# Shaping an antibody against an ArsR-type helix-turn-helix protein

The binder covered a mostly helical surface on an HTH arsR-type domain-containing protein from Sphingomonas, where nonpolar side chains lay among polar and charged ones. It was an antibody Fv, with its heavy and light chains each numbered sequentially. Every structure and binding outcome here came from computation, with no experimental measurement behind it.

Target: MELDRAVVAFAALAQATRLRTLQLLVGHDGREVRASDIAAALEVPSNTMSTHLAILNRAGLVKSVRNGREVLYSADPKAVHDLLGFAGETILPSDKRLKTRQ

Starting binder: VH: EVQLQQSGTVLARPGASVKMSCKASGYGSTKYNIHWVKQRPGQGLEWIGTISFVLGYTSYNQKFKGKAKLTAVTSASTAYMEVSSLTNEDSAVYYCTRGRRPDEPEPAYWGQGTSVTVSS VL: DVLMTQTPLSLPVSLGDQASISCRSSQSLVDFGGNTYLEWYLQKPGQSPKLLIYKVSNRDSGVPDRFSGSGSGTDFTLKISRVEAEDLGVYYCFQRGDQKTFGGGTKLEIK

Co-folded model of the target and the binder:
Amino acid sequence: MELDRAVVAFAALAQATRLRTLQLLVGHDGREVRASDIAAALEVPSNTMSTHLAILNRAGLVKSVRNGREVLYSADPKAVHDLLGFAGETILPSDKRLKTRQ
Amino acid sequence: EVQLQQSGTVLARPGASVKMSCKASGYGSTKYNIHWVKQRPGQGLEWIGTISFVLGYTSYNQKFKGKAKLTAVTSASTAYMEVSSLTNEDSAVYYCTRGRRPDEPEPAYWGQGTSVTVSS
Amino acid sequence: DVLMTQTPLSLPVSLGDQASISCRSSQSLVDFGGNTYLEWYLQKPGQSPKLLIYKVSNRDSGVPDRFSGSGSGTDFTLKISRVEAEDLGVYYCFQRGDQKTFGGGTKLEIK
């Protein structure tokens, strides 16, 4: 992962609602979730939630699929893995590096 | 009409666990989050955590992580809270509460409370 | 954590008086979307809490218009224009951010 992309991804996660959104979507094991259901679970207004999801999508951390009038979201597991790999390889001391692969 | 029916009074010993229930009634009751609130005798209110029926999503007060565990059974419209490793500090009334509408999540409906007494 | 400080701890009044209760947060409660999720609750003796005010100034359904909420940022006030006997009890402010915090409570009681 390039530094510029990592900066955008970390900035997208530097807000509590967006971090909780990603946690929720990862906990759904890649299943697609309606934006309205995310908003209800996190108790966030729909327009505010749409803004948060757009930021996460622009950062490549979530995927969106239109299904009729609804937009469905899922976590992007490759993007999340790549970000953690970047952090582990470039920010942690080598003797304490997290395992990001088997 | 919306009602939150909580399980009855619990007398427990230190080190035990207690699991209490909150049954939500009314149309669409599983579309709402359930919040749990602690009140020690003569003390104020303290938020424990929140659970979503729809997604099973949970959010905890950091103070209660590992102390309280929230679960739900959507088909029974029932939320549960388990409080573990009980001490005297866990003696309290525990309330469940929910919002009036999905877009008005403010705790407007409150259960009657479950009293837990921990004594040696 | 967001600390919520209520003053006074006890507020003795005569029936018909105006009452004013203050709630101050340790940081701004204005969220990303520009909303402030600040609520007021009344708990009468032996009862569950009852929602009075949400989003700073909105009265919940069935709450009399003698109750009003105001404030912004870190500073919030609940006013009761003419206190009635049914208004007696403990009032709590509550913030619904990422961590949710009650104030310590204010007991409204007869002089």

Binder residues are marked heavy or light, and all others belong to the target.

## Design 1

Heavy Tyr57, which hydrogen-bonded to Arg20 and lay against Leu24 and Leu42, became Arg. Light Asp98, touching Ala16, became Glu. Carrying these edits, the binder was predicted to be far weaker than the starting one, which remained the working design. No reliable pose emerged, though repulsion from Arg20 may have contributed.

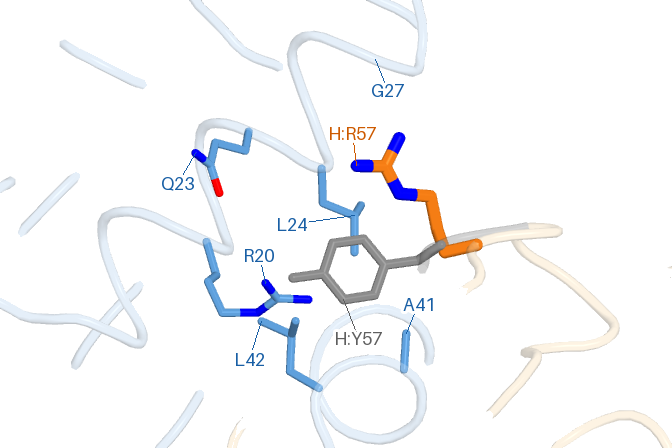
Heavy Tyr57 to Arg near Arg20, Leu24 and Leu42, with the old side chain gray, the new orange and target residues blue. Each close-up shows one of several predicted models, with close polar atoms joined by dashes; a bond that most other predictions lack is treated as absent in the text.

## Design 2

The edits were heavy His35 to Lys, heavy Leu55 to Asn and heavy Pro105 to Asn. The histidine had hydrogen-bonded to Glu43, the proline had touched it, and the leucine had nestled among Leu24, His28, Val33, Asp37 and Ala41. In the model, they appeared to impair binding severely. The pose was uncertain, but a polar amide plausibly suited that largely nonpolar patch poorly.

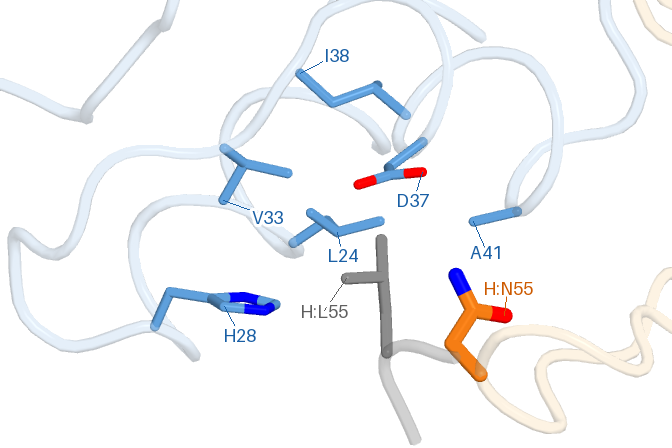
Heavy Leu55 to Asn among Leu24, His28, Val33 and Ala41.

## Design 3

Heavy Tyr57, beside Arg20, Leu24 and Leu42, became Leu, and light Gly33, grazing Thr48, became Lys. The predicted interaction lost strength against the working design. Leucine cannot supply tyrosine's hydrogen bond, but without a trustworthy pose neither edit could be singled out.

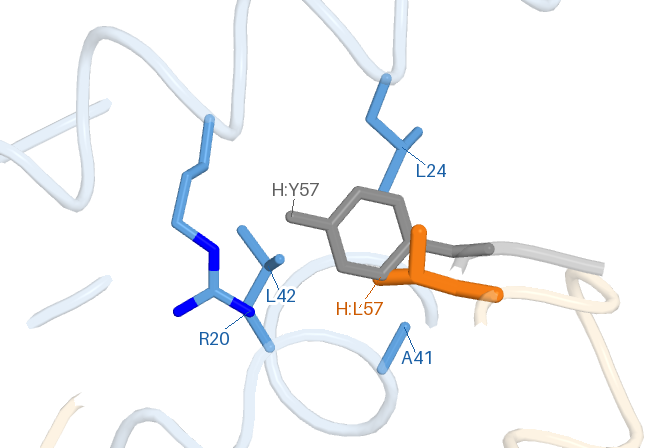
Heavy Tyr57 to Leu near Arg20, Leu24 and Leu42.

## Design 4

Leucine replaced heavy His35 and heavy Pro105, both contacting Glu43, and light Phe32, which rested on Thr51 and His52. Built from the working design, this variant was expected to be much the weaker binder. Its placement was unresolved, although surrounding a carboxylate with hydrocarbon is generally costly.

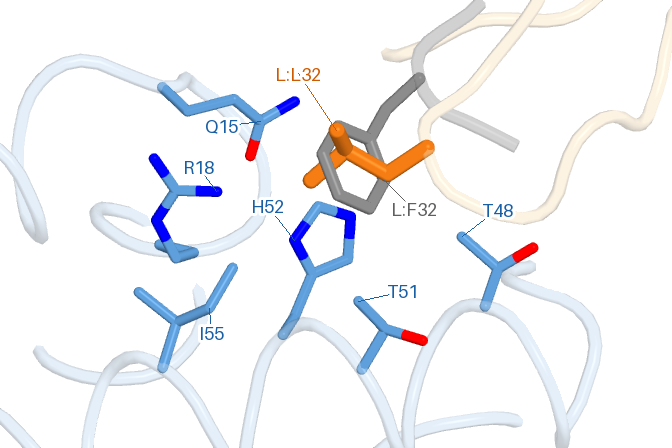
Light Phe32 to Leu near Thr51 and His52.

## Design 5

Light Phe32, against Thr51 and His52, became Asp. Light Tyr37, against Pro45, became Val, and light Arg96, salt-bridged to Glu43, became Lys. The computed verdict was improved binding, making this the working design.

Light Asp32 hydrogen-bonded to Gln15, Thr17 and His52, suggesting that a small acceptor suited this polar corner. The other new residues made no lasting contact, and light Lys100 took over the Glu43 salt bridge. The credit could not be divided among the edits.

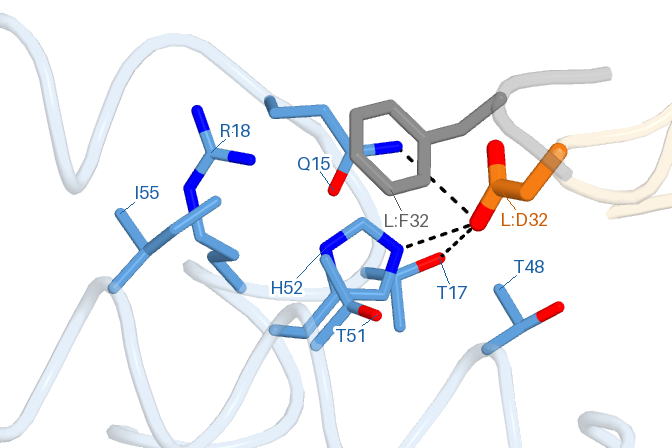
Light Phe32 to Asp near Gln15, Thr17 and His52.

## Design 6

Light Asp31, which had no persistent target contact, became Tyr. With this edit, the binder was predicted to be about as strong as the working design, which was retained. The tyrosine found no partner either.

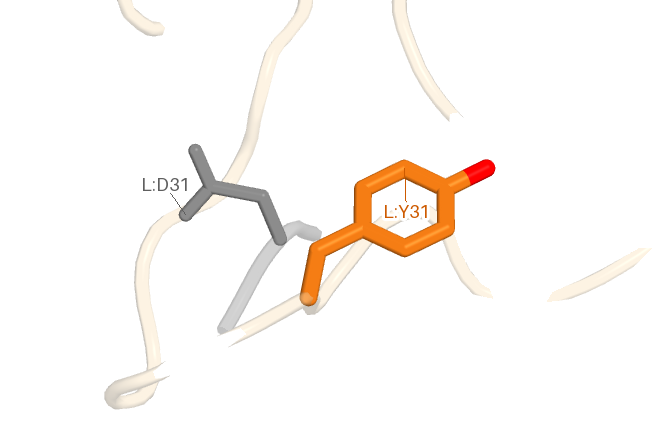
Light Asp31 to Tyr, with no target residue near enough to show.

## Design 7

Light Lys96, lacking a stable contact, became Ser. The edit appeared to improve modelled binding and was carried forward. Serine made no steady contact itself, but heavy Asp103 gained hydrogen bonds to the backbone of Val44 and Ser46. Removing a long side chain may have let the neighbouring heavy-chain loop settle closer.

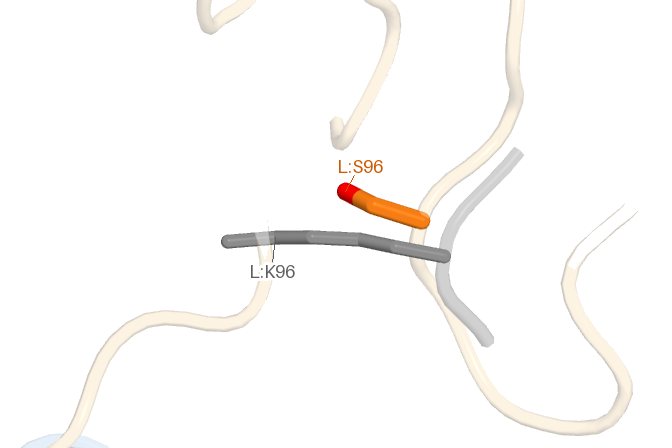
Light Lys96 to Ser, with no target residue within drawing range.

## Design 8

Light Asp31, still without a partner, again became Tyr. The predicted interaction gained strength, and this became the working design. The tyrosine now hydrogen-bonded to the backbone of Leu42. Only light Ser96 distinguished this variant from design 6, so the tyrosine's value apparently depended on that edit.

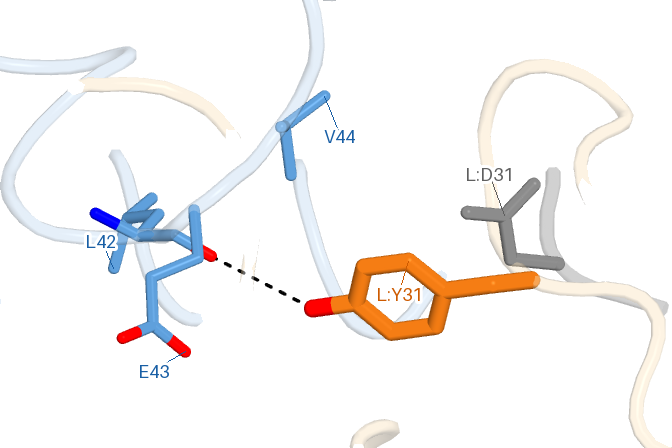
Light Asp31 to Tyr beside Leu42, Glu43 and Val44.

## Design 9

The edits were heavy Gly28 to Asp and heavy Phe53 to Pro, neither position being in steady contact with the target. This variant was computed to be the stronger binder and replaced the working design.

Neither new residue engaged the target. Heavy Asn33 gained packing on Ala41 and heavy His35 regained its Glu43 hydrogen bond, although heavy Lys31 approached the like-charged Arg34. The benefit was probably indirect, through loop shape.

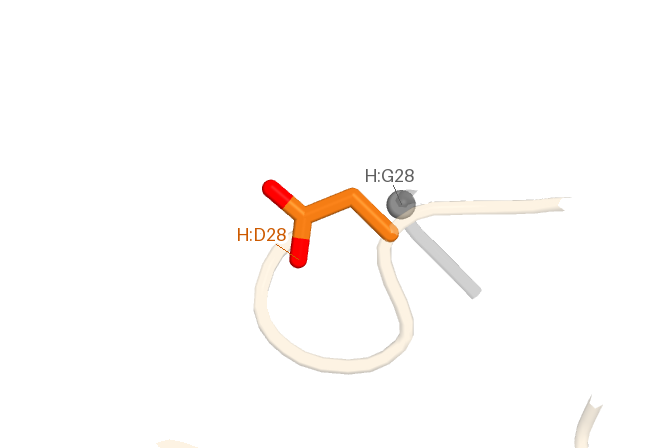
Heavy Gly28 to Asp, with no target residue close enough to appear.

## Design 10

Light Asp32, bonded to Gln15, Thr17 and His52, became Gly. Light Asn35, brushing Pro45, became Ser, and light Asp98, by now salt-bridged to Arg20, became Tyr. The predicted verdict was essentially unchanged binding, so the working design stayed.

Glycine gave up the hydrogen bonds and serine made no lasting contact. However, light Tyr98 lay against Arg20, while light Tyr31 bonded to Arg20 and touched Glu43. These gains may have offset the losses.

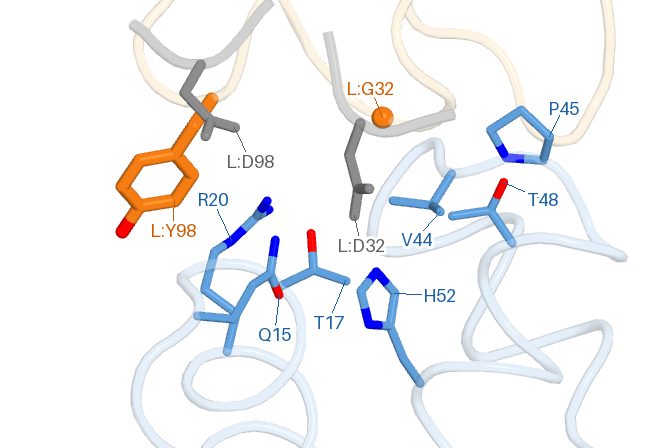
Light Asp32 to Gly and light Asp98 to Tyr, with Gln15, Thr17, Arg20 and His52.

## Design 11

Heavy Pro102, grazing Ala40, became Phe. Light Asp32, bonded to Gln15, Thr17 and His52, became Glu, and light Gly33, skimming Pro45 and Thr48, became Leu. Carrying these edits, the binder was expected to be far weaker than the working design.

Phenylalanine met Ala40 and leucine met Thr48, but glutamate missed Gln15, and light Tyr31 lost its Leu42 bond. The added bulk may have displaced the light-chain loop.

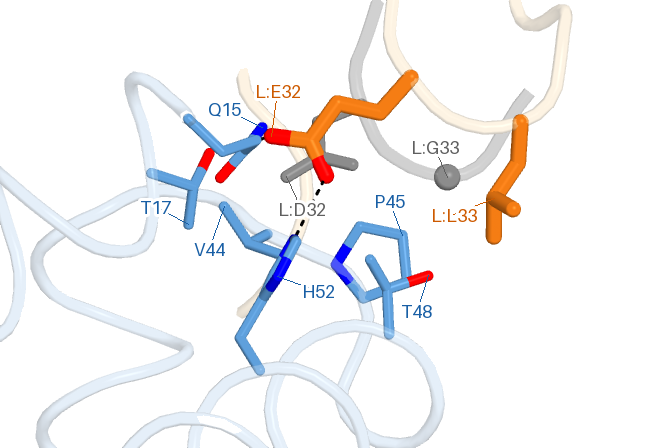
Light Asp32 to Glu and light Gly33 to Leu near Gln15, Thr17, Thr48 and His52.

## Design 12

Heavy Asn33, hydrogen-bonded to Glu43 and the backbone of Ala40 and Ala41, became Glu. Light Asp98, paired with Arg20, became Phe. These edits appeared to impair predicted binding greatly. No dependable pose resulted, but the chemistry suggested two costs: an acid facing Glu43 in place of a hydrogen-bond donor, and a lost salt bridge.

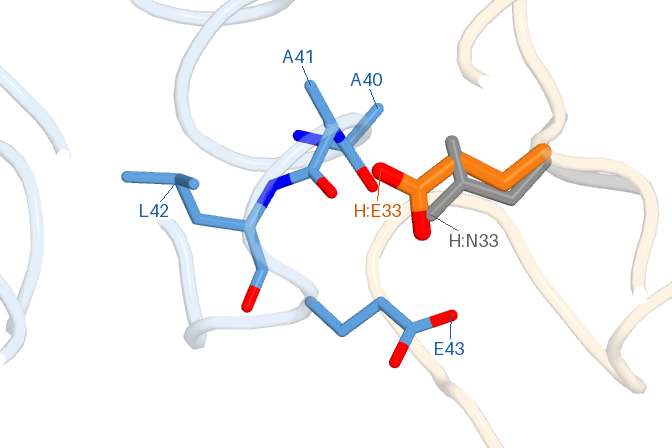
Heavy Asn33 to Glu, overlaid on the earlier design's pose, near Ala40, Ala41 and Glu43.

## Design 13

Light Gly33, only just reaching Pro45 and Thr48, became Glu. The modelled interaction lost strength against the working design. Glutamate rested on Thr48, but hydrogen bonds vanished from light Tyr31 to Leu42, light Asp32 to Gln15 and heavy His35 to Glu43. The new contact seemingly cost more than it returned.

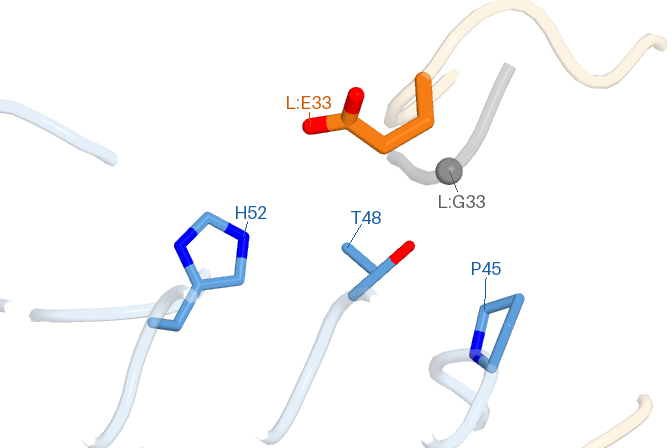
Light Gly33 to Glu near Pro45, Thr48 and His52.

## Design 14

The same light Gly33, beside Pro45 and Thr48, became Tyr. This variant was predicted to be a weaker binder than the working design. The ring touched Thr48, while light Tyr31 lost Leu42 and light Asp32 lost His52. Leu, Glu and Tyr here all coincided with disturbed neighbours, suggesting that the loop needed glycine's small size or flexibility.

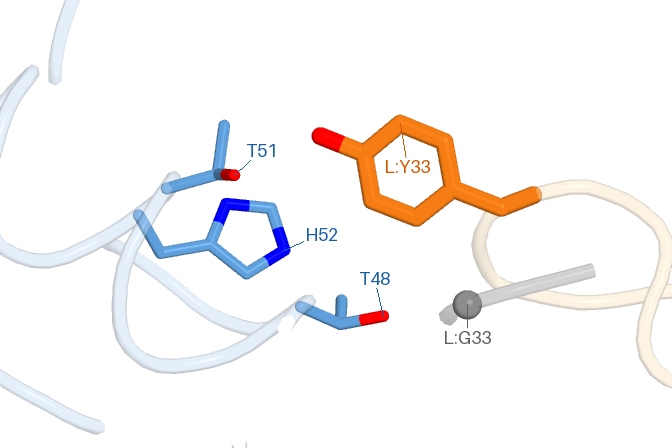
Light Gly33 to Tyr near Thr48, Thr51 and His52, with the old binder overlaid on the new pose.

## Design 15

Heavy Ser52, against Ala41, became Gly. Heavy Leu55, on Leu24, His28, Val33 and Asp37, became Ile. Heavy Asp103, bonded to Val44 and Ser46, became Gly. The computed verdict was reduced binding. Isoleucine kept the nonpolar patch but missed Asp37, and the glycines surrendered the Ala41 packing and the hydrogen bonds. Any of these losses could have mattered.

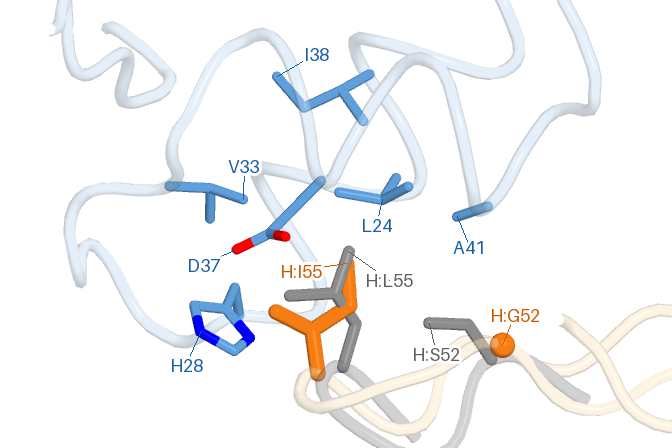
Heavy Leu55 to Ile and heavy Ser52 to Gly near Leu24, His28, Val33, Asp37 and Ala41.

## Design 16

Heavy Val54, touching Asp37, became Ala, and light Lys100, salt-bridged to Glu43, became Arg. With these edits, the binder was predicted to be far weaker than the working design. Alanine lost Asp37, while arginine kept the salt bridge. Such modest contact changes did not explain so large a drop.

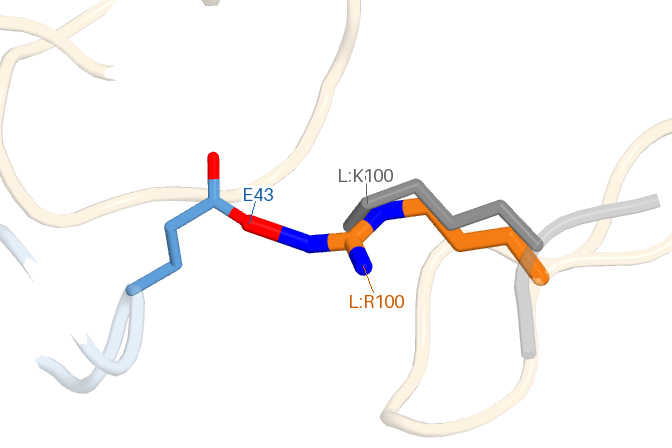
Light Lys100 to Arg beside Glu43.

## Design 17

Light Asp32, bonded to Gln15, Thr17 and His52, became Gln. This lone edit appeared to impair binding in the model. Glutamine kept only the Thr17 bond and leaned on Val44. Since glutamate had also missed Gln15, aspartate's shorter reach probably mattered, perhaps along with its charge.

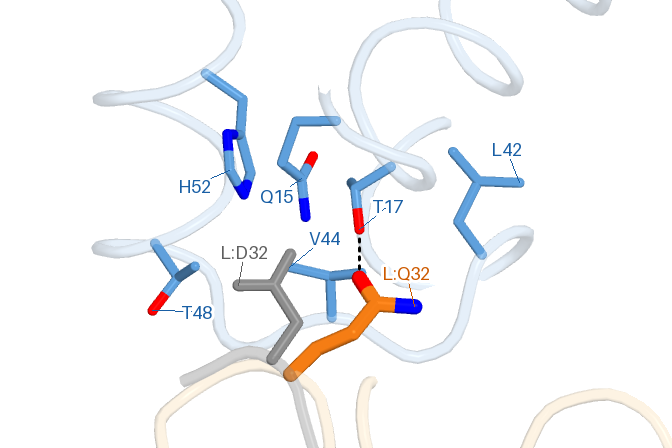
Light Asp32 to Gln near Gln15, Thr17, Val44 and His52.

## Design 18

Heavy Tyr57, on Leu24 and Leu42, became Arg, and light Asp32, bonded to Gln15, Thr17 and His52, became Tyr. The predicted interaction lost a great deal of strength against the working design.

Arginine kept the leucine contacts and bonded to the Ala41 backbone, but sat near the positive Arg20. Tyrosine touched Val44 without making aspartate's bonds, and heavy Asn33 and heavy His35 each lost contacts. Repulsion and missing hydrogen bonds plausibly both contributed.

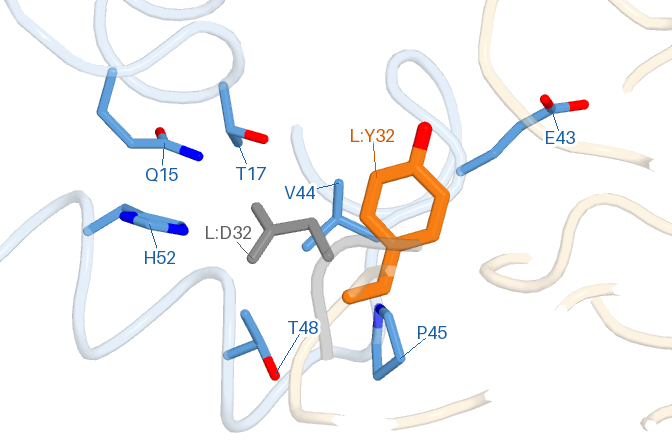
Light Asp32 to Tyr near Gln15, Thr17, Val44 and His52.

## What the target wanted

Design 9 was the best overall, predicted to bind far more strongly than the start, with a confidently modelled interface. It carried heavy Asp28 and Pro53, and light Tyr31, Asp32, Val37 and Ser96.

Final binder: VH: EVQLQQSGTVLARPGASVKMSCKASGYDSTKYNIHWVKQRPGQGLEWIGTISPVLGYTSYNQKFKGKAKLTAVTSASTAYMEVSSLTNEDSAVYYCTRGRRPDEPEPAYWGQGTSVTVSS VL: DVLMTQTPLSLPVSLGDQASISCRSSQSLVYDGGNTVLEWYLQKPGQSPKLLIYKVSNRDSGVPDRFSGSGSGTDFTLKISRVEAEDLGVYYCFQSGDQKTFGGGTKLEIK

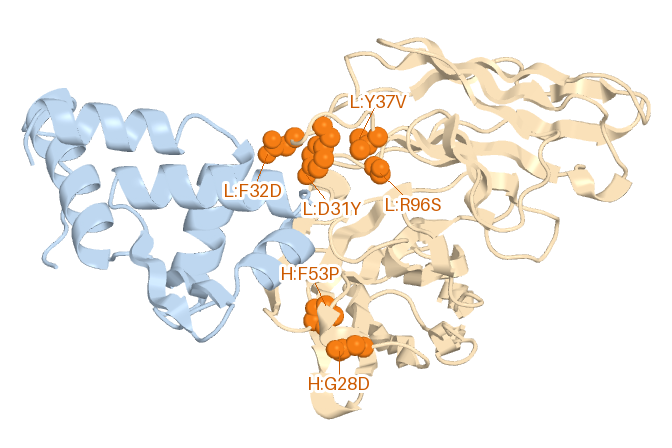
The final complex, with the target pale blue, the binder pale orange and side chains differing from the start as orange spheres.

The predictions favored hydrogen-bond donors and a positive charge around Glu43, supplied by heavy Asn33, heavy His35 and light Lys100. They favored hydrophobic side chains on the Leu24, Val33 and Leu42 surface, supplied by heavy Leu55 and Tyr57, with heavy Val54 alongside. Aspartates served at heavy 103 for Ser46, light 98 for Arg20 and light 32 for Gln15, Thr17 and His52. Many of these preferences rested on combined edits, and the two light-chain aspartates could be exchanged together at little predicted cost in design 10.

Single edits gave the clearest predictions, favoring Asp over Gln at light 32, Gly at light 33, a small residue at light 96 and, with it, Tyr at light 31. The models argued against bulk at light 33 and, less directly, against a positive charge at heavy 57 near Arg20 or an acid at heavy 33 near Glu43.